User: A methionine sits on a helix of my target, beside a proline-bearing loop and with a lysine and an arginine in the same site. The target is a UPF0033 domain-containing protein from Chloroflexota, possibly just one domain of it.

Target sequence: MDRRQSDRTYQLIGCPDFLSHRKGIPMALKQLDVRGEICPYPMMKTVQALKKLSPADQGLEVITDHAPALETIPTQAARLGYQATIEETGSPEWRITLTRS

Starting nanobody: QVQLVESGGGLVQAGGSLRLSCTASGRTSSIADMAWFRQAPGKERDRVSAIIWSVGETWYHDSVKGRFTISRDNAKNTVYLQMNSLKPEDTAVYYCAAADMFIAETESEFDYWGQGTQVTVSS

Structure prediction before any mutation:
Amino acid sequence: MDRRQSDRTYQLIGCPDFLSHRKGIPMALKQLDVRGEICPYPMMKTVQALKKLSPADQGLEVITDHAPALETIPTQAARLGYQATIEETGSPEWRITLTRS
Amino acid sequence: QVQLVESGGGLVQAGGSLRLSCTASGRTSSIADMAWFRQAPGKERDRVSAIIWSVGETWYHDSVKGRFTISRDNAKNTVYLQMNSLKPEDTAVYYCAAADMFIAETESEFDYWGQGTQVTVSS
């Protein structure tokens, strides 16, 4: 089952809201904490981190407190071959887990 | 969709300068990155320089660093490549490219392409 939240690609430019981890991640998942970051940095840093993963890395866990990232990060990650699952971990705080498709 | 139109190519003596322009039109609000690529005869198309549209961060291939400068004019939806101290090895067709994706690097990651403009540097 696919949990796509949005198909609105126009949100990838300039993120509308201008314009957030602990543990529990398998050793093959790298962690990226972007809480407190605003558009475009959560998405930009996520893409950068995904491109730096080694073949041994299974994916990336992204911690964000920025709700627009829930649409933009999965969309960008999918272009790089990663699928996304999203868990709410606080209010407002989410864990976006990006794993190789 | 986005259309890209390059201009500013031509013939120049080694050591000279040229300024390329690329104007974007259409649904340009989707653009995250823009870049210049070049392709010399018999070679693959290589990325020369790039700019992240919203923050203005730039990247340069080592072979052009210090000689080429990428810049953007937001009011005109135009990207420039100022090429100084040109060498015969810079001879190529130069292409403007744009991506809906951040940190686009490979040719396949760029969604929109211009027609290309010839730059010829004579010795």

How do the two meet?

Reply: Mostly through the binder's CDR3, numbered here sequentially along the chain. Its Met101, Phe102 and Ile103 lie against the target's helices, while Glu105 and Glu109 pair with target Lys51, and Asp111 with target Arg79. In CDR2, Ile52 touches that methionine, target Met44. Every structure and binding effect here, however plausible, is computed rather than measured.

User: With this nanobody as the template, does a candidate with Ser29 to Ile and Ile31 to Thr bind more tightly?

Reply: No, less tightly, by prediction. Neither CDR1 residue has a lasting target contact in the template, and the candidate cannot be placed reliably, so contacts don't explain the loss.

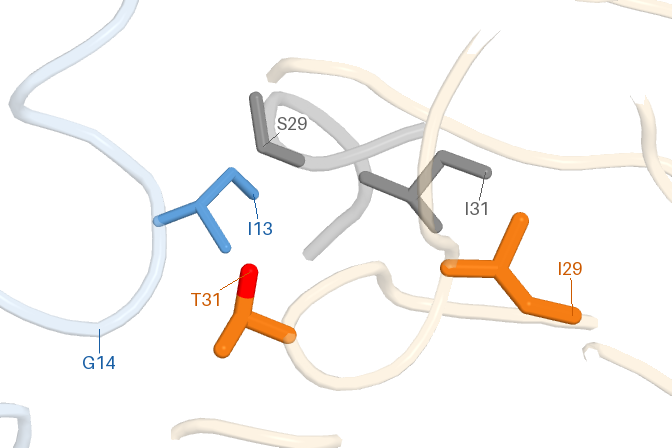
Ser29 to Ile and Ile31 to Thr, overlaid on the template's pose near target Ile13 and Gly14, with old side chains gray, new ones orange and target residues blue. Throughout, dashed lines are the polar contacts of just the one model drawn; the discussion ignores those that don't recur across predictions.

User: Do Ile52 to Glu and Met101 to Glu give the target a stronger partner?

Reply: No, a far weaker one is predicted. Ile52 rests on target Met44, and Met101 on target Gln76, Arg79 and Leu80. With both glutamates, no dependable pose emerges. Burying charge against greasy surfaces is probably costly, though either mutation could be responsible.

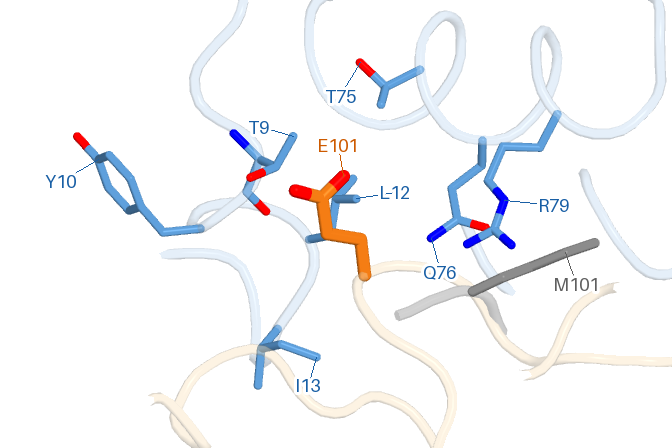
Met101 to Glu, overlaid on the template's pose, with target residues including Gln76 and Arg79.

User: Would I regret ordering Phe102 to Glu with Asp111 to Glu?

Reply: Probably; predicted binding gets much worse. Phe102 covers target Pro40, Met43 and Met44, a nonpolar patch ill suited to a carboxylate. Glu111 keeps the charge that pairs with target Arg79 but lengthens its reach. The candidate's pose is uncertain, and the two effects can't be separated.

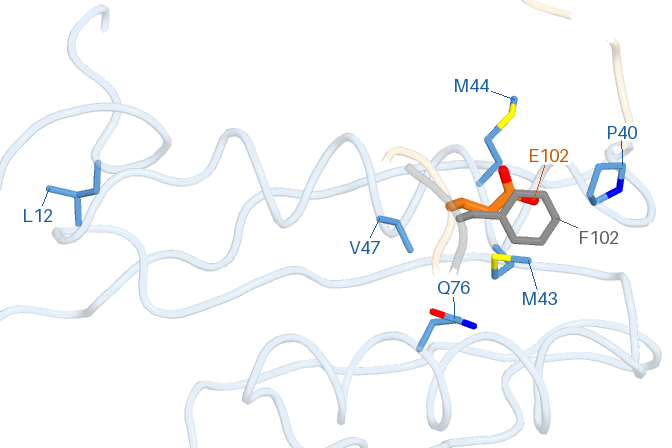
Phe102 to Glu among target Pro40, Met43, Met44 and Val47.

User: Do Val55 to Ile and Ile103 to Ser push affinity up or down?

Reply: Neither direction, the predictions suggest. Val55 only grazes target Pro40 and Tyr41, whereas Ile55 settles against both and Met44. Ser103 gives up isoleucine's packing on target Val47 and Lys51, keeps the backbone hydrogen bond to Lys51 and adds a hydrogen bond to Gln48. Binder Phe102 loses its backbone bond to target Gln76. Gains and losses may cancel, and the template stays.

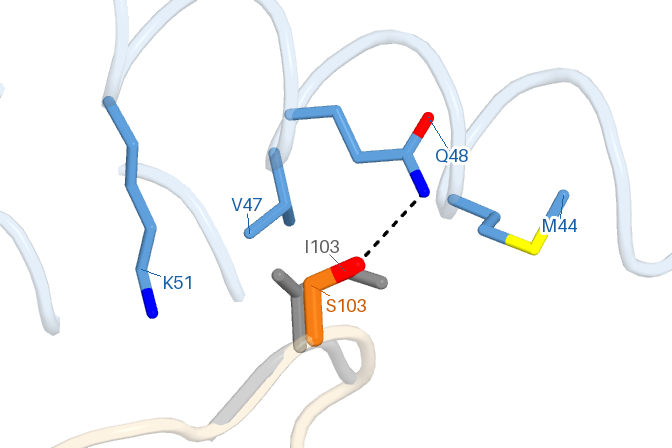
Ile103 to Ser beside target Met44, Val47, Gln48 and Lys51.

User: Does Ser29 to Pro with Asp111 to Ala bind more tightly than the template?

Reply: No, much less tightly in the model. Alanine cannot make Asp111's salt bridge to target Arg79, and no clear pose remains. That lost bridge is a plausible cause, but proline could also distort CDR1, even though Ser29 has no steady contact.

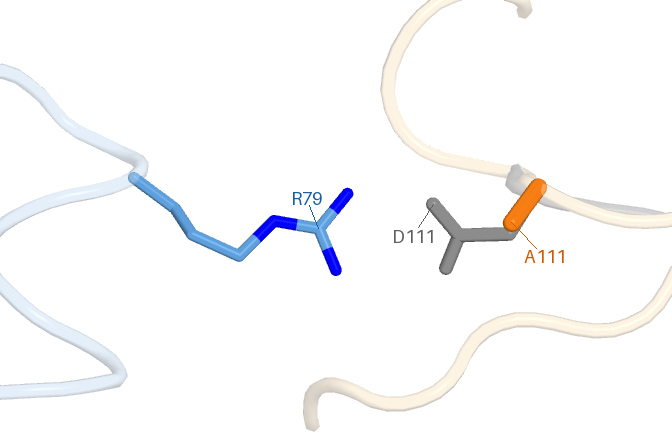
Asp111 to Ala, overlaid on the template's pose beside target Arg79.

User: Do Ser54 to Tyr and Phe102 to Met make a stronger partner?

Reply: No, an equivalent one is expected, so the template stands. Tyr54 leans on target Pro40, which serine merely brushes. Met102 lets go of Pro40 but holds target Met43 and Met44, adds packing on Val47 and Gln76, and keeps the backbone bond to Gln76. Binder Ile52 loses Met44. Position 102 apparently can do without an aromatic ring.

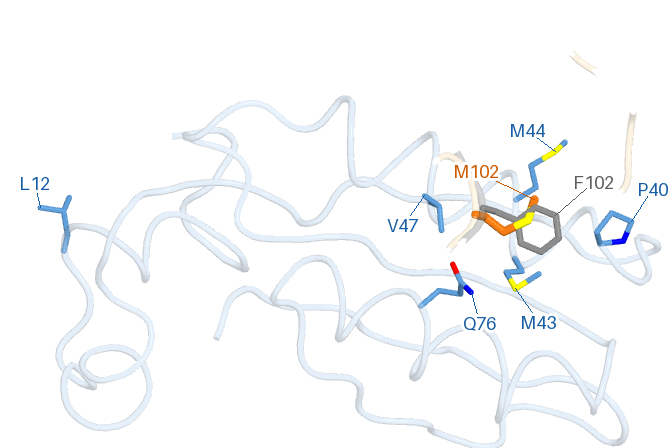
Phe102 to Met among target Pro40, Met43, Met44, Val47 and Gln76.

User: Would I regret Glu57 to Thr with Met101 to Glu?

Reply: Probably; computed binding falls sharply, and the binder finds no convincing placement. Glu57 in CDR2 has no stable contact to lose, so suspicion falls on replacing Met101's packing with a charge.

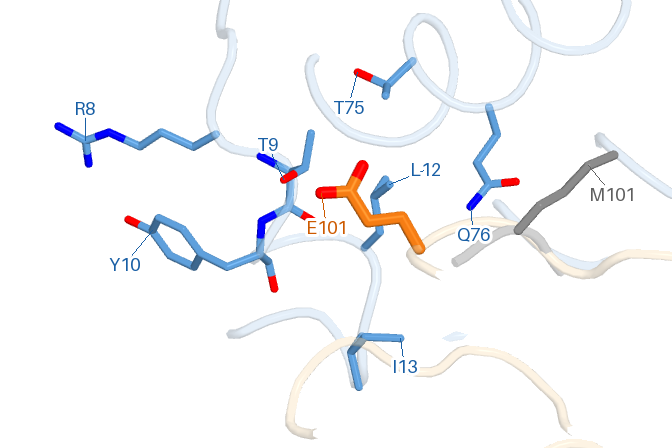
Met101 to Glu, overlaid on the template's pose, with target residues including Thr75 and Gln76.

User: Which way does affinity move with Ser30 to Gly and Met101 to Glu?

Reply: Far down, by prediction, again without a trustworthy pose. Ser30 in CDR1 holds nothing on the target. Glu101 now accompanies a large loss alongside different partner mutations, suggesting that the spot by target Leu80 needs a nonpolar side chain despite the positive Arg79 next door.

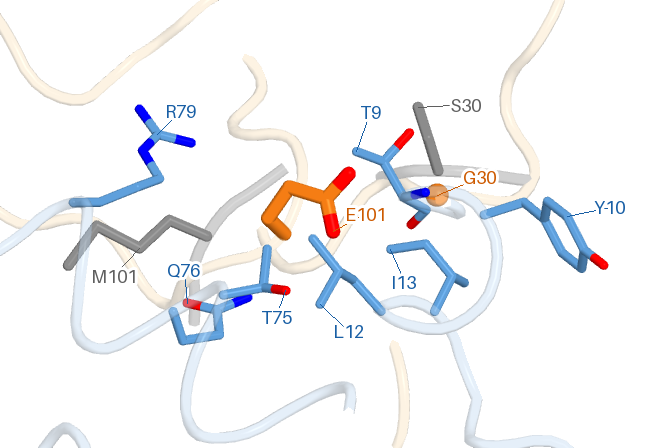
Met101 to Glu and Ser30 to Gly, overlaid on the template's pose, with target residues including Gln76 and Arg79.

User: Does Met101 to His with Asp111 to Gln bind more tightly?

Reply: No, it is modelled to bind far less tightly, with its placement unresolved. A polar ring replaces the flexible methionine against target Leu80, and a neutral amide replaces the charge facing target Arg79. Either could account for the loss.

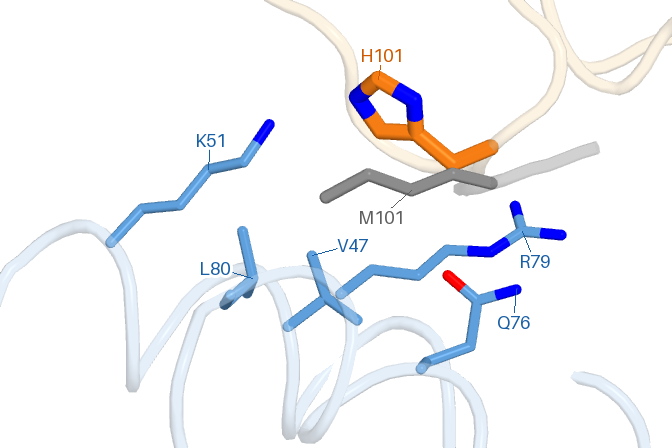
Met101 to His near target Val47, Gln76, Arg79 and Leu80.

User: Do Met101 to Leu and Phe102 to Val give the target a stronger partner?

Reply: Yes, a stronger one is predicted, and this candidate becomes the template. Leu101 keeps target Arg79 and Leu80, trading Gln76 for Val47. Val102 leaves target Pro40, keeps Met43, Met44 and the backbone bond to Gln76, and now nestles against Val47 and Gln76. The gain comes despite binder Ile103 losing Val47 and Glu109 losing a backbone bond to Arg79. Compact, branched side chains may fit these helices better, but the credit belongs to the pair.

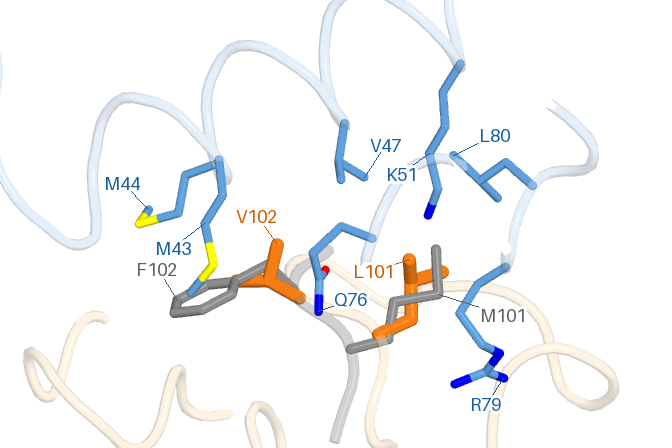
Met101 to Leu and Phe102 to Val against target Met43, Met44, Val47, Gln76, Arg79 and Leu80.

User: Would I regret ordering Ser54 to Asp with Asp111 to Tyr?

Reply: Probably; predicted binding gets worse. Asp54 loses serine's faint touch on target Pro40, and Tyr111 abandons the salt bridge to target Arg79 without finding another contact. Binder Asp100 now lies against Arg79 and pairs with its charge, which seems not to compensate fully.

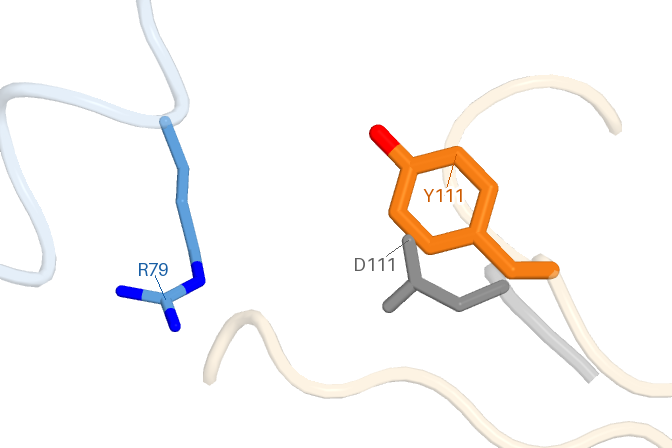
Asp111 to Tyr beside target Arg79.

User: Do Asp100 to Leu and Ser108 to Glu move affinity up or down?

Reply: Up, in the calculation, and both mutations enter the template. Leu100 keeps the backbone hydrogen bond to target Gln76 and adds packing against Arg79, whose long side chain offers nonpolar surface. Position 108 makes no steady contact as either residue. Leucine is the more visible explanation, though the extra negative charge may also help near this basic site.

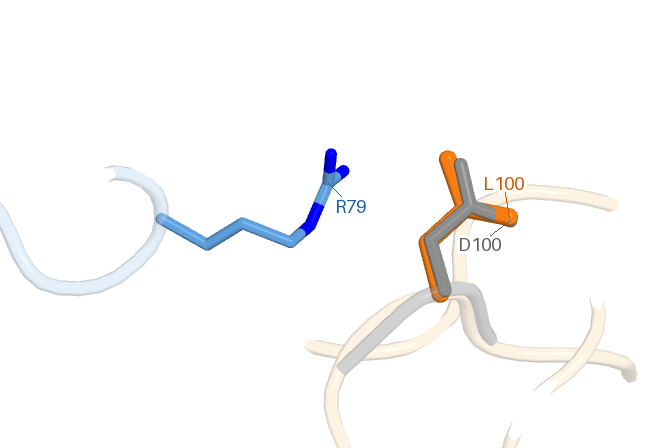
Asp100 to Leu beside target Arg79, with the old binder overlaid on the new pose.

User: Does Leu101 to Glu with Val102 to Phe bind more tightly than this template?

Reply: No, far less tightly, as predicted, and no reliable pose survives. Leu101 sits against target Val47, Arg79 and Leu80, and Val102 against Met43, Met44, Val47 and Gln76. Since the starting nanobody accommodates Phe102, glutamate at 101 is the likelier cause.

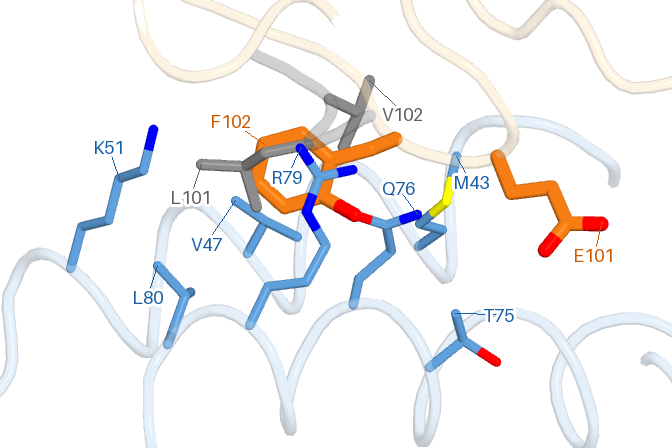
Leu101 to Glu and Val102 to Phe near target Met43, Val47, Gln76, Arg79 and Leu80.

User: Do Glu105 to Met and Glu109 to Asp make a stronger partner?

Reply: No, a much weaker one is expected. Both glutamates form salt bridges with target Lys51. Methionine removes one charge and aspartate shortens the other's reach, which may undo that anchor, though the pose is too uncertain to tell.

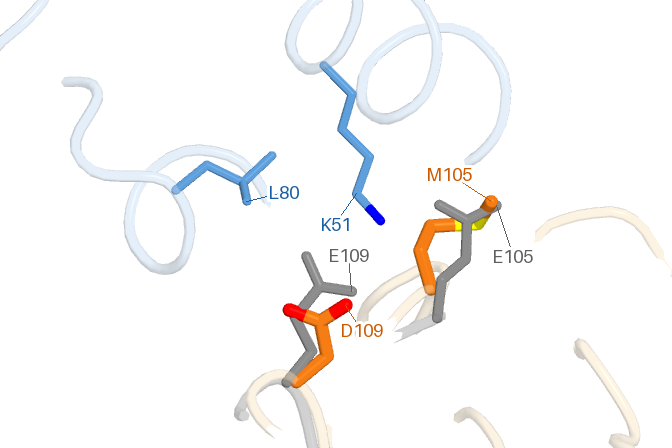
Glu105 to Met and Glu109 to Asp, overlaid on the template's pose near target Lys51 and Leu80.

User: Would I regret Val55 to Gly with Glu57 to Arg?

Reply: Probably; modelled binding is much worse, with no well-defined pose. In this template Val55 rests on target Pro40, and Glu57 skims Met44. Glycine removes that packing and may loosen CDR2, while arginine brings positive charge toward a site that already carries some.

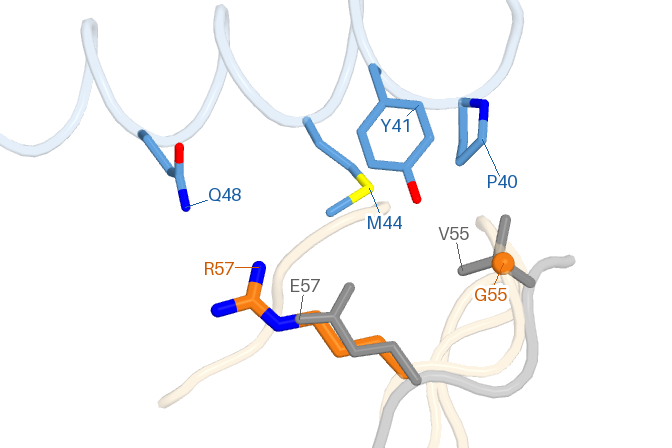
Val55 to Gly and Glu57 to Arg, overlaid on the template's pose near target Pro40, Tyr41 and Met44.

User: Do Ser54 to Asp and Glu105 to Leu send affinity up or down?

Reply: Steeply down, by prediction. Asp54 sits closer against target Pro40 than serine does, but Leu105 only grazes target Lys51, where glutamate makes a salt bridge. Asp54 also appears in an earlier, smaller loss, so the missing bridge is the stronger suspect.

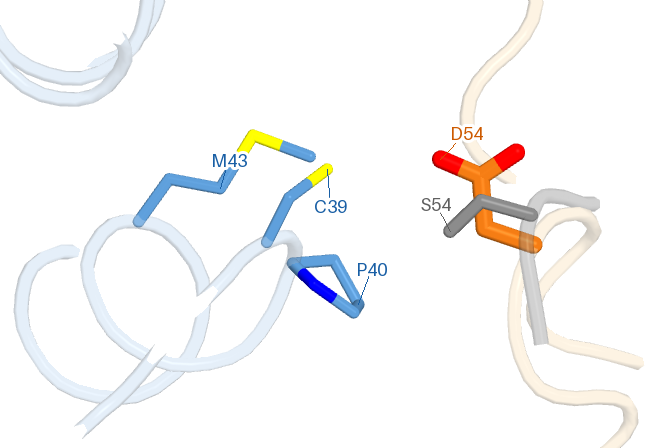
Ser54 to Asp beside target Cys39, Pro40 and Met43.

User: Does Leu100 to Asp with Asp111 to Leu bind more tightly?

Reply: No, less tightly in the model. Asp100 keeps the backbone bond to target Gln76 and the packing on Arg79, and adds a salt bridge to it. But Leu111 loses its own bridge and hardly reaches Arg79, and binder Leu101 loses contact with that arginine too. Arg79 seems better served by an acid at 111 and leucine at 100 than by the reverse.

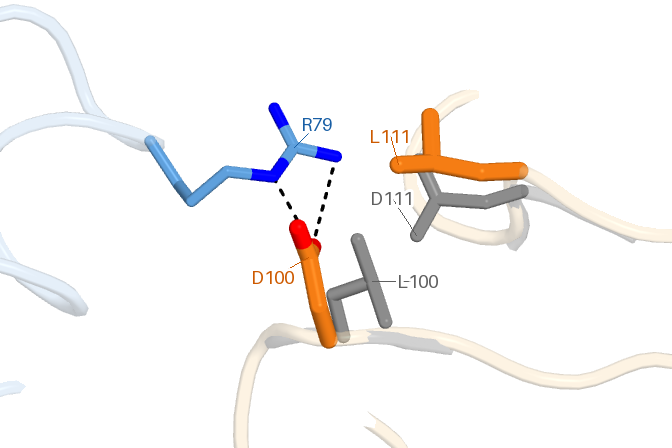
Leu100 to Asp and Asp111 to Leu around target Arg79.

User: Do Ser54 to Ala and Ile103 to Tyr give the target a stronger partner?

Reply: Yes, a stronger one is predicted, and both mutations are kept. Ala54 sits against target Pro40, which serine scarcely touches. Tyr103 retains isoleucine's contacts with target Met44 and Gln48 and its backbone bond to Lys51, adding packing on Val47 and a hydrogen bond to Gln48. Binder Val55 also gains Met44. Tyrosine may suit this partly greasy, partly polar surface, though its share isn't isolated.

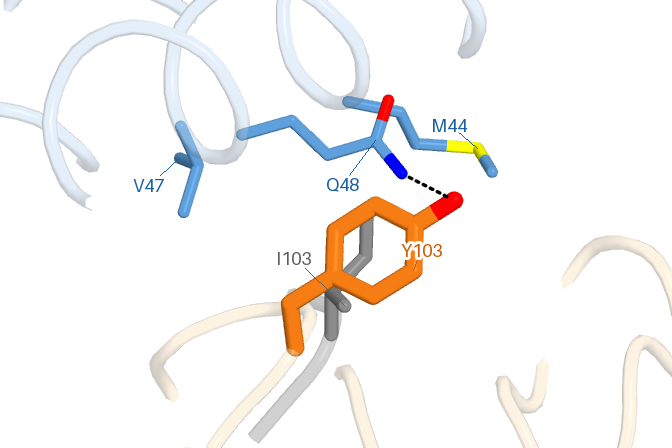
Ile103 to Tyr against target Met44, Val47 and Gln48.

User: Which design comes out best overall?

Reply: That last candidate, predicted to bind far better than the start, with a confidently modelled interface. It carries Ser54 to Ala, Asp100 to Leu, Met101 to Leu, Phe102 to Val, Ile103 to Tyr and Ser108 to Glu.

Final sequence: QVQLVESGGGLVQAGGSLRLSCTASGRTSSIADMAWFRQAPGKERDRVSAIIWAVGETWYHDSVKGRFTISRDNAKNTVYLQMNSLKPEDTAVYYCAAALLVYAETEEEFDYWGQGTQVTVSS

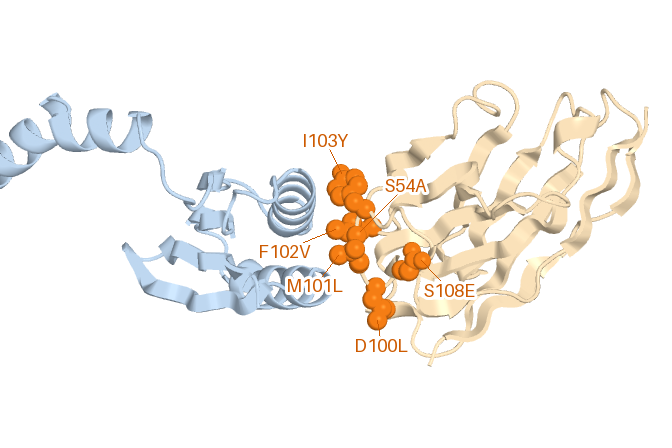
The whole final complex, with the target pale blue, the binder pale orange and side chains that differ from the start as orange spheres.

User: So what does this target want from a binder?

Reply: The predictions favor a nonpolar CDR3 stretch backed by acids. Binder Leu100, Leu101 and Val102 together cover target Met44, Val47, Gln76, Arg79 and Leu80, while Tyr103 combines packing with a hydrogen bond to Gln48. Backbone bonds from 100 and 102 to target Gln76, and from 103 to Lys51, hold the stretch in place. Binder Glu105 and Glu109 pair with Lys51, and Asp111 with Arg79. In CDR2, the small nonpolar Ala54 and Val55 cover target Pro40.

They disfavor charge at binder positions 101 and 102, removing the acids at 105 or 111, and glycine at 55 combined with arginine at 57. Because the mutations come in pairs, each single-position preference remains an inference.